Interviewer: What surface does this 93-residue minibinder cover on its target, aminoglycoside N(6')-acetyltransferase type 1 from Gammaproteobacteria?

The target sequence is: MMTIRTAEITDLNALLVLSEQIGRLHFENAPLTFKQPSAADKPFWLSLLNDESTLFLLAESENLVVGFLTATITINDTIPFIVSCPICRVGTIVVDEAHRAAGIGTQLMDACAQWATSQGAAQIRLEVMAFNQSAQQFYQQLGFQDQSHIMCRYLD

The starting binder is: SEFERQAEELKDLAEELVDKEGKDPELRKEVQSRLVNLLVLASKRLNDEQSEEITDMVVDALDVLINGKEKADYEKFLEMVKKIIERIKELLQ

Structure prediction before any mutation:
């Protein structure tokens, strides 16, 4: 039986195990953009757990943390030609590699959508790396559509 | 320096928390937030091994703060904060 709850500071070590999995995936596939996971990541995750403006959800199955999601709300108040509706931005979503294909990511995203609606947001946005086709397929199944592209040109 | 300023402010708030015997929920949240912010500030100037050492000390101190029930727990927390600050200063020399 799986439950979704707000993460607490005492969950830090369990969350670090999961963050290492996604960090390793990103480093192995995009080492020019992502560093190898390290203990230096701890302060970042601790600061997010301590940040009241960040949604930090975790998925728990039989007393085991098996996934988490972070998100924030942003509102444009500086660019006159951009709509100023609140937007929910997913920072990280990770599901333990041993527990994938069990609907955990969907349940995390559904809880995030409920929170985003409660905050007045009409859309959820995220960025997914081009190499990560399985994540792209997962998001497409949840109804996400491409909105824009981040393009990179390396300089010699 | 910004680190020394924030470190002194944190110590002052932690001392106030001891004086109140932990009976100020808003002050407890402020002290917790200030300690985490100090760690983040310091970690920008520390290497990975040093950052891990300080983070482990901060996590231990936060555990004491979160589970605190008596004045003695907050006194222990204050001493842990002082040790964290002194260790960071030593590492940044």
């Amino acid at each position: 039986m799986m439950t979704i709850r707000t993460a607490e500071i005492t969950d830090l070590n369990a969350l670090l195990v999961l963050s290492e999995q996604i960090g390793r995936l990103h480093f192995e596939n995009a080492p020019l953009t992502f560093k190898q996971p390290s203990a230096a990541d701890k302060p970042f995750w601790l600061s997010l757990l301590n940040d009241e403006s960040t949604l930090f959800l975790l998925a728990e199955s039989e007393n085991l943390v098996v996934g988490f999601l972070t998100a924030t709300i942003t509102i444009n108040d500086t660019i006159p030609f951009i709509v100023s509706c609140p937007i929910c931005r997913v920072g990280t979503i990770v599901v333990d590699e041993a527990h994938r294909a069990a609907g955990i990511g969907t349940q995390l995203m559904d809880a995030c959508a409920q929170w985003a609606t409660s905050q007045g947001a009409a859309q959820i946005r995220l960025e997914v790396m081009a190499f990560n086709q399985s994540a792209q397929q997962f998001y497409q199944q949840l109804g996400f559509q491409d909105q824009s592209h981040i393009m990179c040109r390396y300089l010699d | 320096s910004e680190f020394e300023r924030q470190a002194e402010e944190l110590k002052d708030l932690a001392e106030e928390l001891v004086d109140k015997e932990g009976k100020d929920p808003e002050l407890r949240k402020e002290v917790q937030s200030r300690l985490v912010n100090l760690l983040v500030l310091a970690s920008k100037r520390l290497n990975d091994e040093q950052s891990e050492e300080i983070t482990d000390m901060v996590v231990d101190a936060l555990d004491v703060l979160i589970n605190g029930k008596e004045k003695a727990d907050y006194e222990k927390f204050l001493e842990m904060v002082k040790k964290i600050i002194e260790r960071i200063k030593e590492l940044l020399q």

Designer: It covers a mostly helical patch. The target's I9, P43 and L46 offer nonpolar surface, with A39, A40 and the positively charged K42 toward one end and the polar S47 and N50 toward the other. The binder lays its second and third helices across this patch. All structures and mutation outcomes here are computed predictions, not measurements.

Interviewer: Take the starting binder as the parent, the best design so far. Is its D56S variant a weaker or stronger partner for the target?

Designer: Apparently neither, by prediction, so the parent stays. The binder's D56, on helix 3, forms a salt bridge with target K42, while serine makes no lasting contact. That bridge seems dispensable.

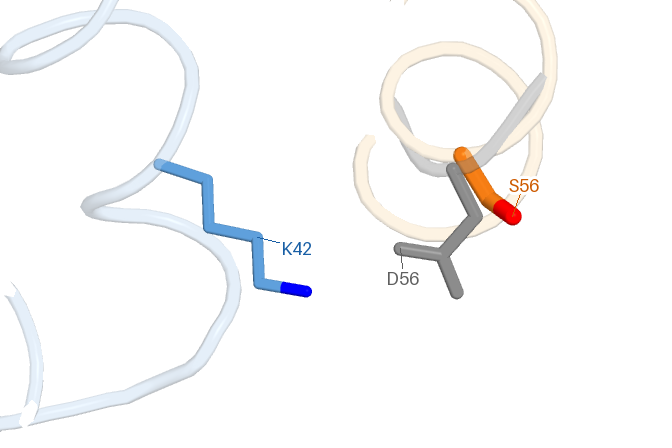
D56S near target K42, with the old side chain in gray, the new one in orange and the target residue in blue. In every panel, a dashed line is a polar contact in that particular model; the text goes by what most predictions agree on, which may be fewer bonds.

Interviewer: Does the binder bind the target better with E52R?

Designer: No, it is predicted to bind worse. At binder position 52, on helix 3, both glutamate and arginine rest against target A39. The likely trouble is the charge reversal, which puts a positive group near the target's K42.

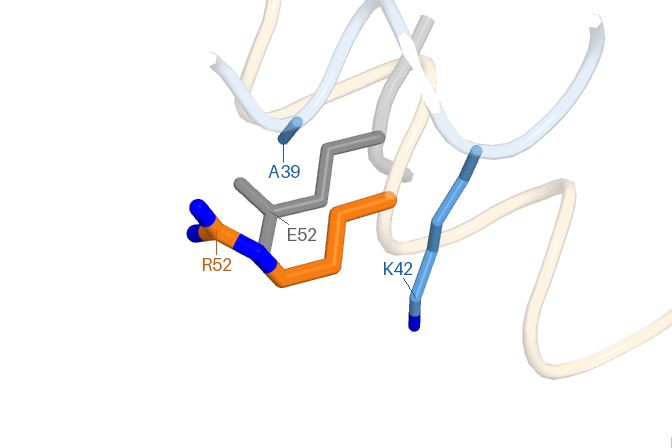
E52R beside target A39 and K42.

Interviewer: Does Q32V/V36T strengthen or weaken the complex?

Designer: It weakens it, as modelled. On the parent's helix 2, Q32 touches target I9 and hydrogen-bonds to N50, while V36 sits against target L46, S47 and N50. The variant cannot be placed reliably, so its contacts are unknown. Losing the amide or adding a hydroxyl beside a leucine could each hurt, but the two effects cannot be separated.

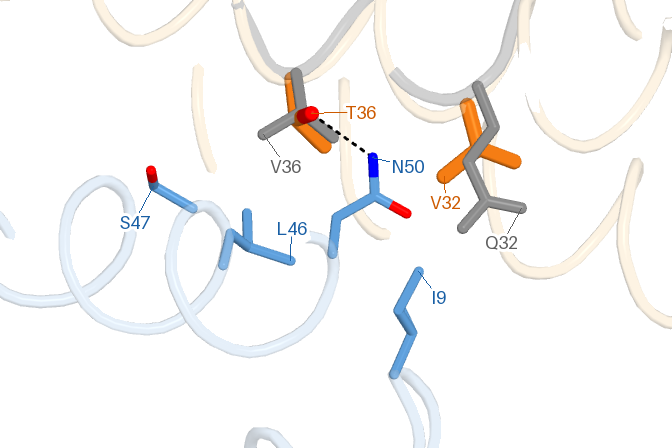
Q32V/V36T with target I9, L46, S47 and N50.

Interviewer: Is it true that E52D in the binder would leave binding unaffected?

Designer: Yes, predicted binding is essentially unaffected, and the mutation is not kept. Aspartate still meets target A39 and now lies against K42, forming a salt bridge. Meanwhile the binder's Q32 loses touch with target I9, so gain and loss may cancel.

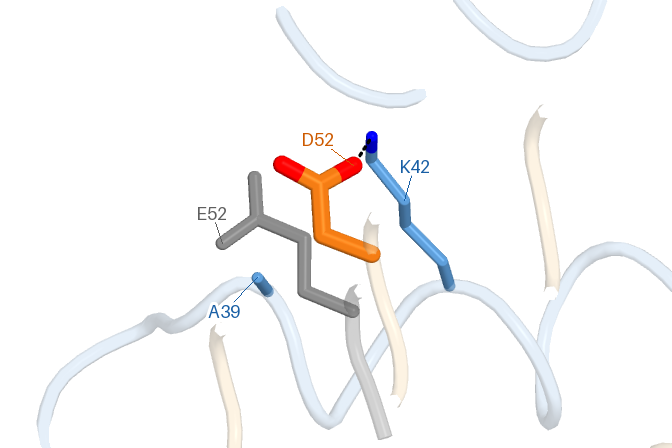
E52D beside target A39 and K42.

Interviewer: What is the expected affinity change for L39A/I66V?

Designer: None to speak of is expected, so the parent stands. The binder's L39 leans on target P43 and its I66 on target I9, and neither smaller replacement holds its contact. Elsewhere, binder S33 gains a backbone hydrogen bond to target N50, and binder V40 and E52 meet target S47 and K42, respectively. Binder Q32 loses its bond to N50, and binder L62 leaves target L46. The interface seems to compensate by resettling.

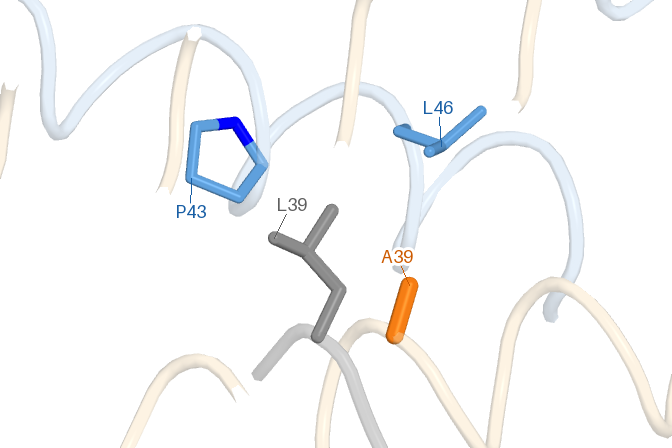
L39A with target P43 and L46.

Interviewer: How does Q32H stack up against the parent on binding?

Designer: It falls behind in the prediction. The binder's glutamine reaches both I9 and N50 on the target, whereas the histidine variant has no dependable bound arrangement. A rigid ring may span those two residues less easily than a long, flexible chain.

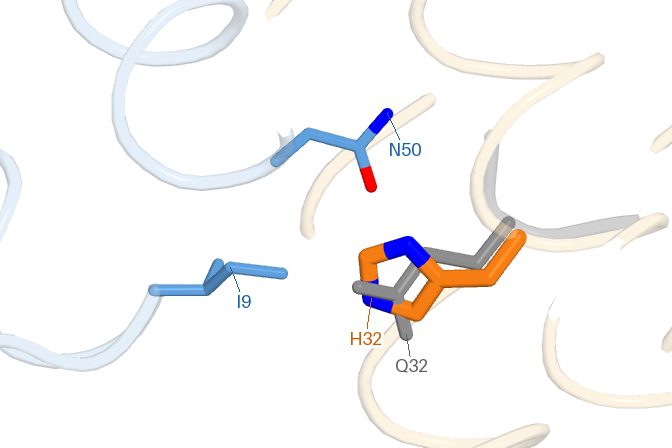
Q32H with target I9 and N50.

Interviewer: Is the T55R variant a weaker or stronger partner?

Designer: Much weaker, it appears from the model. The binder's T55, on helix 3, sits directly against target K42. No trustworthy placement emerges with arginine, but a long positive side chain there would plausibly both crowd and repel the lysine.

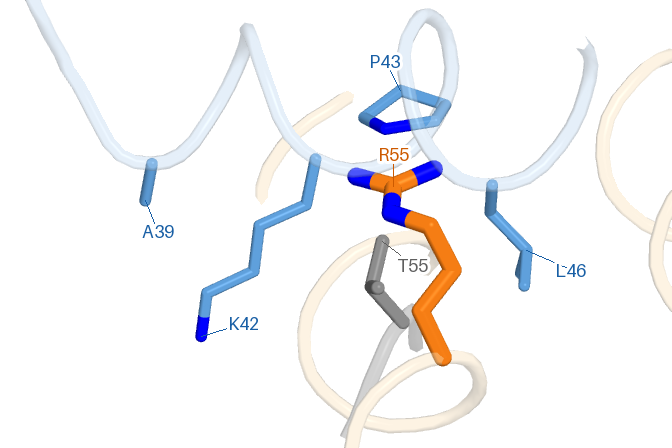
T55R with target A39, K42, P43 and L46.

Interviewer: Does the binder do better with V36A?

Designer: No, its predicted binding is far worse. The binder's V36 covers target L46, S47 and N50, and with alanine the docking becomes uncertain. Removing two methyl groups probably leaves too little side chain to fill this central spot.

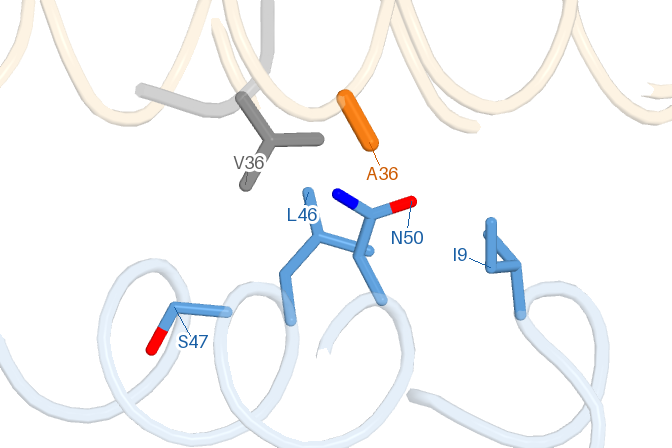
V36A with target I9, L46, S47 and N50.

Interviewer: Does V58Y strengthen or weaken the complex?

Designer: It weakens the modelled complex greatly. The binder's V58, on helix 3, only grazes target L46, and the tyrosine variant gives no reliable contacts to compare. The large ring may push the partners apart or disturb the packing of the binder's own helices.

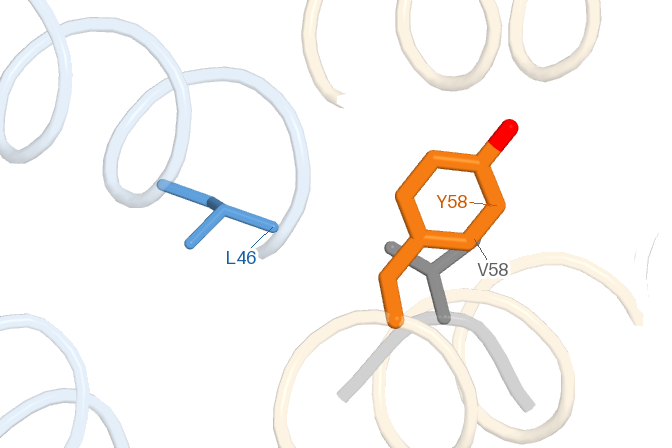
V58Y near target L46.

Interviewer: Would D56L leave binding unaffected?

Designer: No, binding is predicted to drop. Leucine gives up the salt bridge to target K42 and finds no steady partner. Serine loses the same bridge harmlessly, so the contacts do not explain the difference. An exposed nonpolar side chain may be the liability.

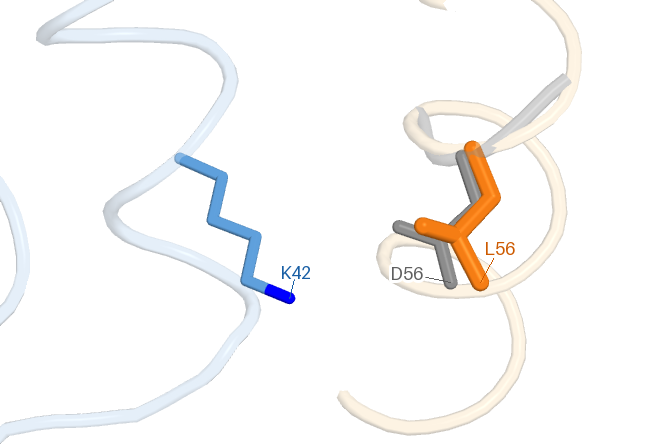
D56L near target K42.

Interviewer: What affinity change is expected for D56W?

Designer: A decrease is expected. Tryptophan cannot form the aspartate's salt bridge to target K42, and the binder's position becomes unclear. Together with serine and leucine, this suggests that binder position 56 prefers a small polar residue to hydrophobic bulk.

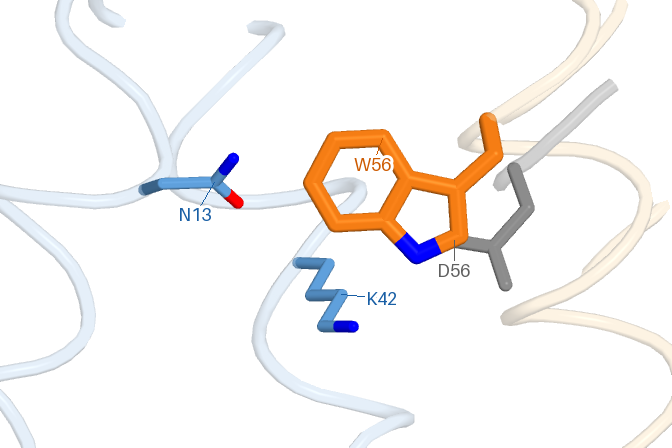
D56W with target N13 and K42.

Interviewer: How does V36I compare with the parent on binding?

Designer: It is predicted to come out ahead, and it becomes the new parent. Isoleucine keeps valine's contacts with target L46 and N50, though not S47, and the hydrogen bond to N50 passes from binder Q32 to binder S33. One extra carbon probably fills the space more snugly, which fits the large loss with alanine.

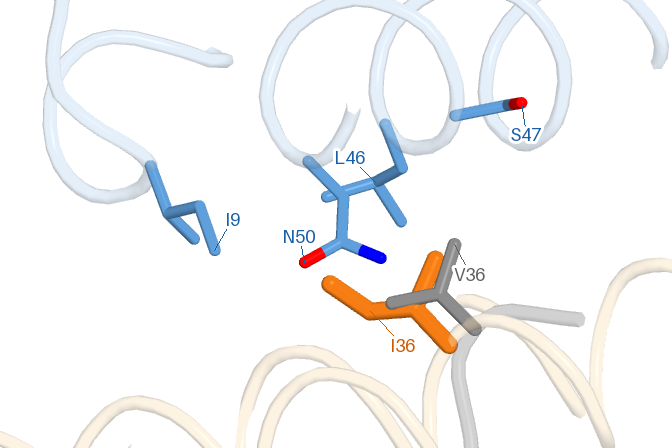
V36I with target I9, L46, S47 and N50.

Interviewer: With V59M added, is the binder a weaker or stronger partner?

Designer: Stronger, the prediction suggests, so V59M is carried forward with V36I. The binder's V59, on helix 3, only skims target L12 and L46, whereas methionine settles against both. Its longer, flexible side chain seems to close the gap to these two leucines and bury more nonpolar surface.

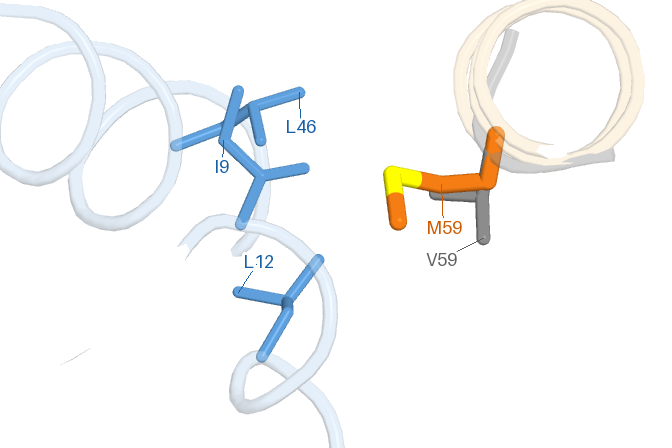
V59M with target I9, L12 and L46.

Interviewer: Does this parent bind better with S51I/E52D?

Designer: Yes, far better by prediction, and both mutations join the parent. On helix 3, the binder's S51 hardly reaches target P43, while isoleucine covers A39, A40 and P43. Binder position 52 trades its contact with target A39 for a salt bridge to K42, and binder D56 loses its own bridge. Binder Q32 regains its hydrogen bond to target N50, binder I36 meets target S47, and binder D48 shifts from target A40 to A39.

E52D alone makes little difference in the starting binder, which points toward the new nonpolar packing. Still, S51I never appears alone, and the two may cooperate.

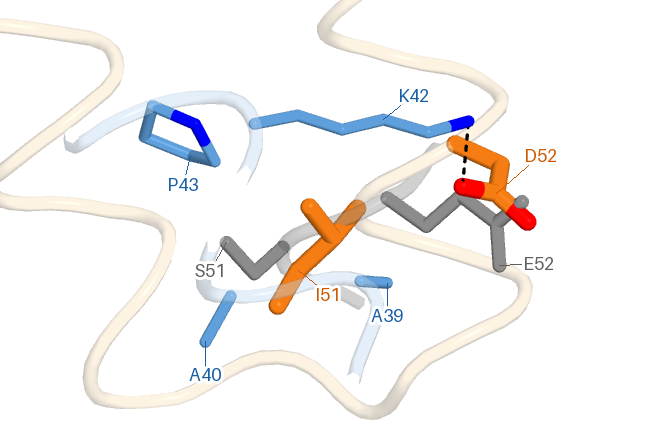
S51I/E52D with target A39, A40, K42 and P43.

Interviewer: Does S33Q strengthen or weaken the complex?

Designer: It does neither in the model, so serine stays. Both side chains hydrogen-bond from the binder's helix 2 to target N50, and glutamine's extra length seems to add nothing.

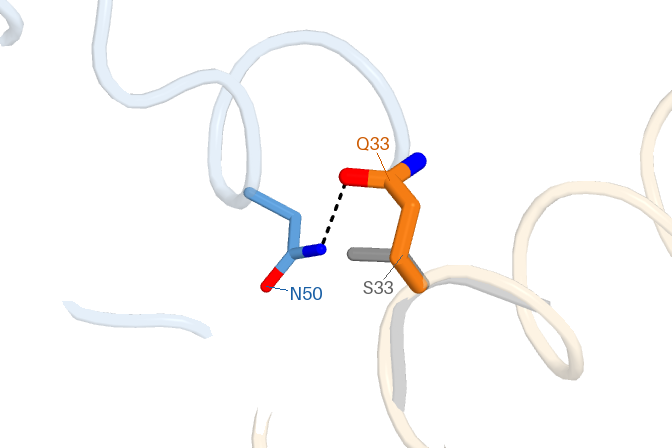
S33Q beside target N50.

Interviewer: Is it true that Q32R would leave binding unaffected?

Designer: Yes, computed binding is about the same, and the parent keeps glutamine. Arginine preserves both the contact with target I9 and the hydrogen bond to N50. Unlike histidine or valine on the earlier parent, it offers a flexible stem with a polar tip, which may be what this position needs.

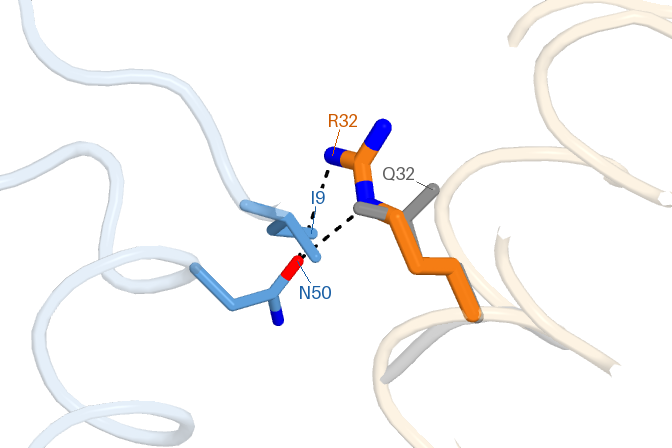
Q32R with target I9 and N50.

Interviewer: What is the expected affinity change for I36Y/D63L?

Designer: A large decrease is expected. The binder's I36 lies against target L46, S47 and N50, but tyrosine keeps only S47, adding a hydrogen bond to it. Binder D63 has no regular partner, while leucine there reaches target T10. Binder D56 recovers its bridge to target K42, but binder Q32, S33 and V40 lose their respective contacts with target I9, N50 and P43. The ring may prop helix 2 away, although D63L could share the blame.

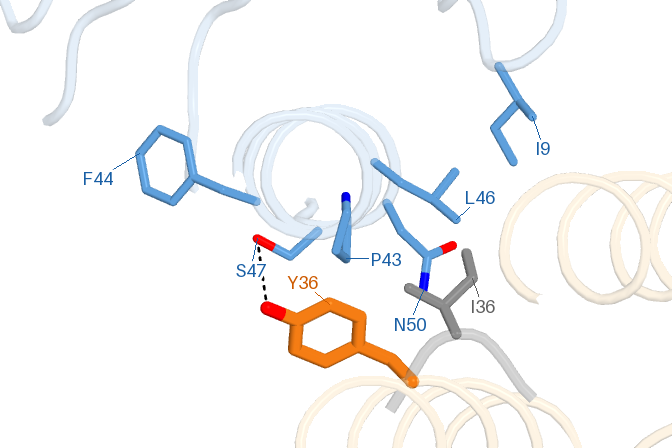
I36Y with target I9, P43, F44, L46, S47 and N50.

Interviewer: How does I36E/V40L stack up against the parent?

Designer: It is far behind on predicted binding. Glutamate still touches target L46 and N50 and hydrogen-bonds to N50, but loses S47. Leucine at binder position 40 meets target P43, as valine does. Binder Q32 moves its packing from target I9 to N50, binder L62 picks up I9, and binder S33 loses its bond to N50. Burying a charge beside L46 is a plausible cost, though neither mutation is isolated.

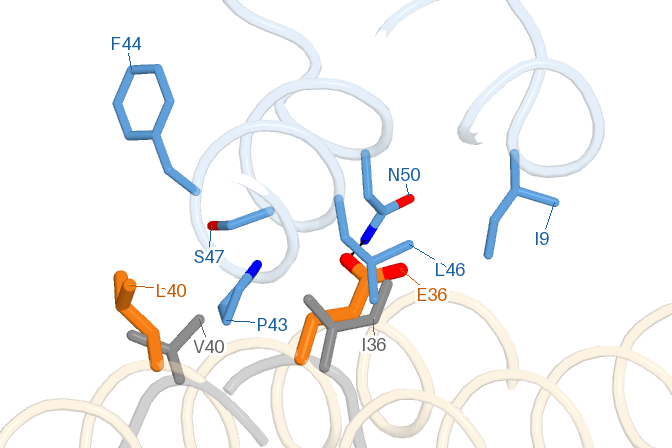
I36E/V40L with target I9, P43, F44, L46, S47 and N50.

Interviewer: Which design ranks best overall?

Designer: The V36I/S51I/E52D/V59M variant does. It is predicted to bind far better than the starting binder, and its interface is modelled with confidence.

Its sequence is: SEFERQAEELKDLAEELVDKEGKDPELRKEVQSRLINLLVLASKRLNDEQIDEITDMVMDALDVLINGKEKADYEKFLEMVKKIIERIKELLQ

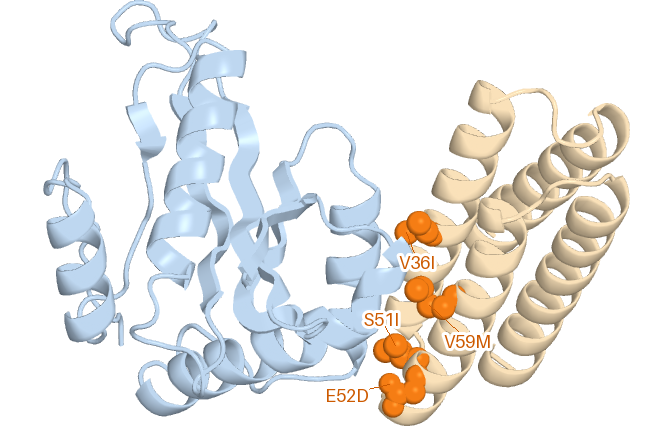
The whole final complex, with the target in pale blue, the binder in pale orange and the side chains of V36I/S51I/E52D/V59M as orange spheres.

Interviewer: What does this target want from a binder?

Designer: The predictions favor medium-sized nonpolar side chains at three binder positions: isoleucine at 36 against target L46, S47 and N50, methionine at 59 against target I9, L12 and L46, and isoleucine at 51 over target A39, A40 and P43. The evidence for position 51 comes from a paired mutation.

Around that core, they favor a long, flexible polar residue at binder position 32 to span target I9 and N50, with serine or glutamine at 33 also bonding to N50. Near target K42, they favor an acidic residue at binder position 52, the compact threonine at 55 and something small and polar at 56, although gaining or losing one salt bridge there seems to matter little.

They disfavor arginine at binder positions 52 and 55, hydrophobic bulk at 56, histidine at 32 and tyrosine at 58. At position 36 they argue strongly against shrinking to alanine and, less certainly because other mutations come along, against polar, charged or aromatic replacements.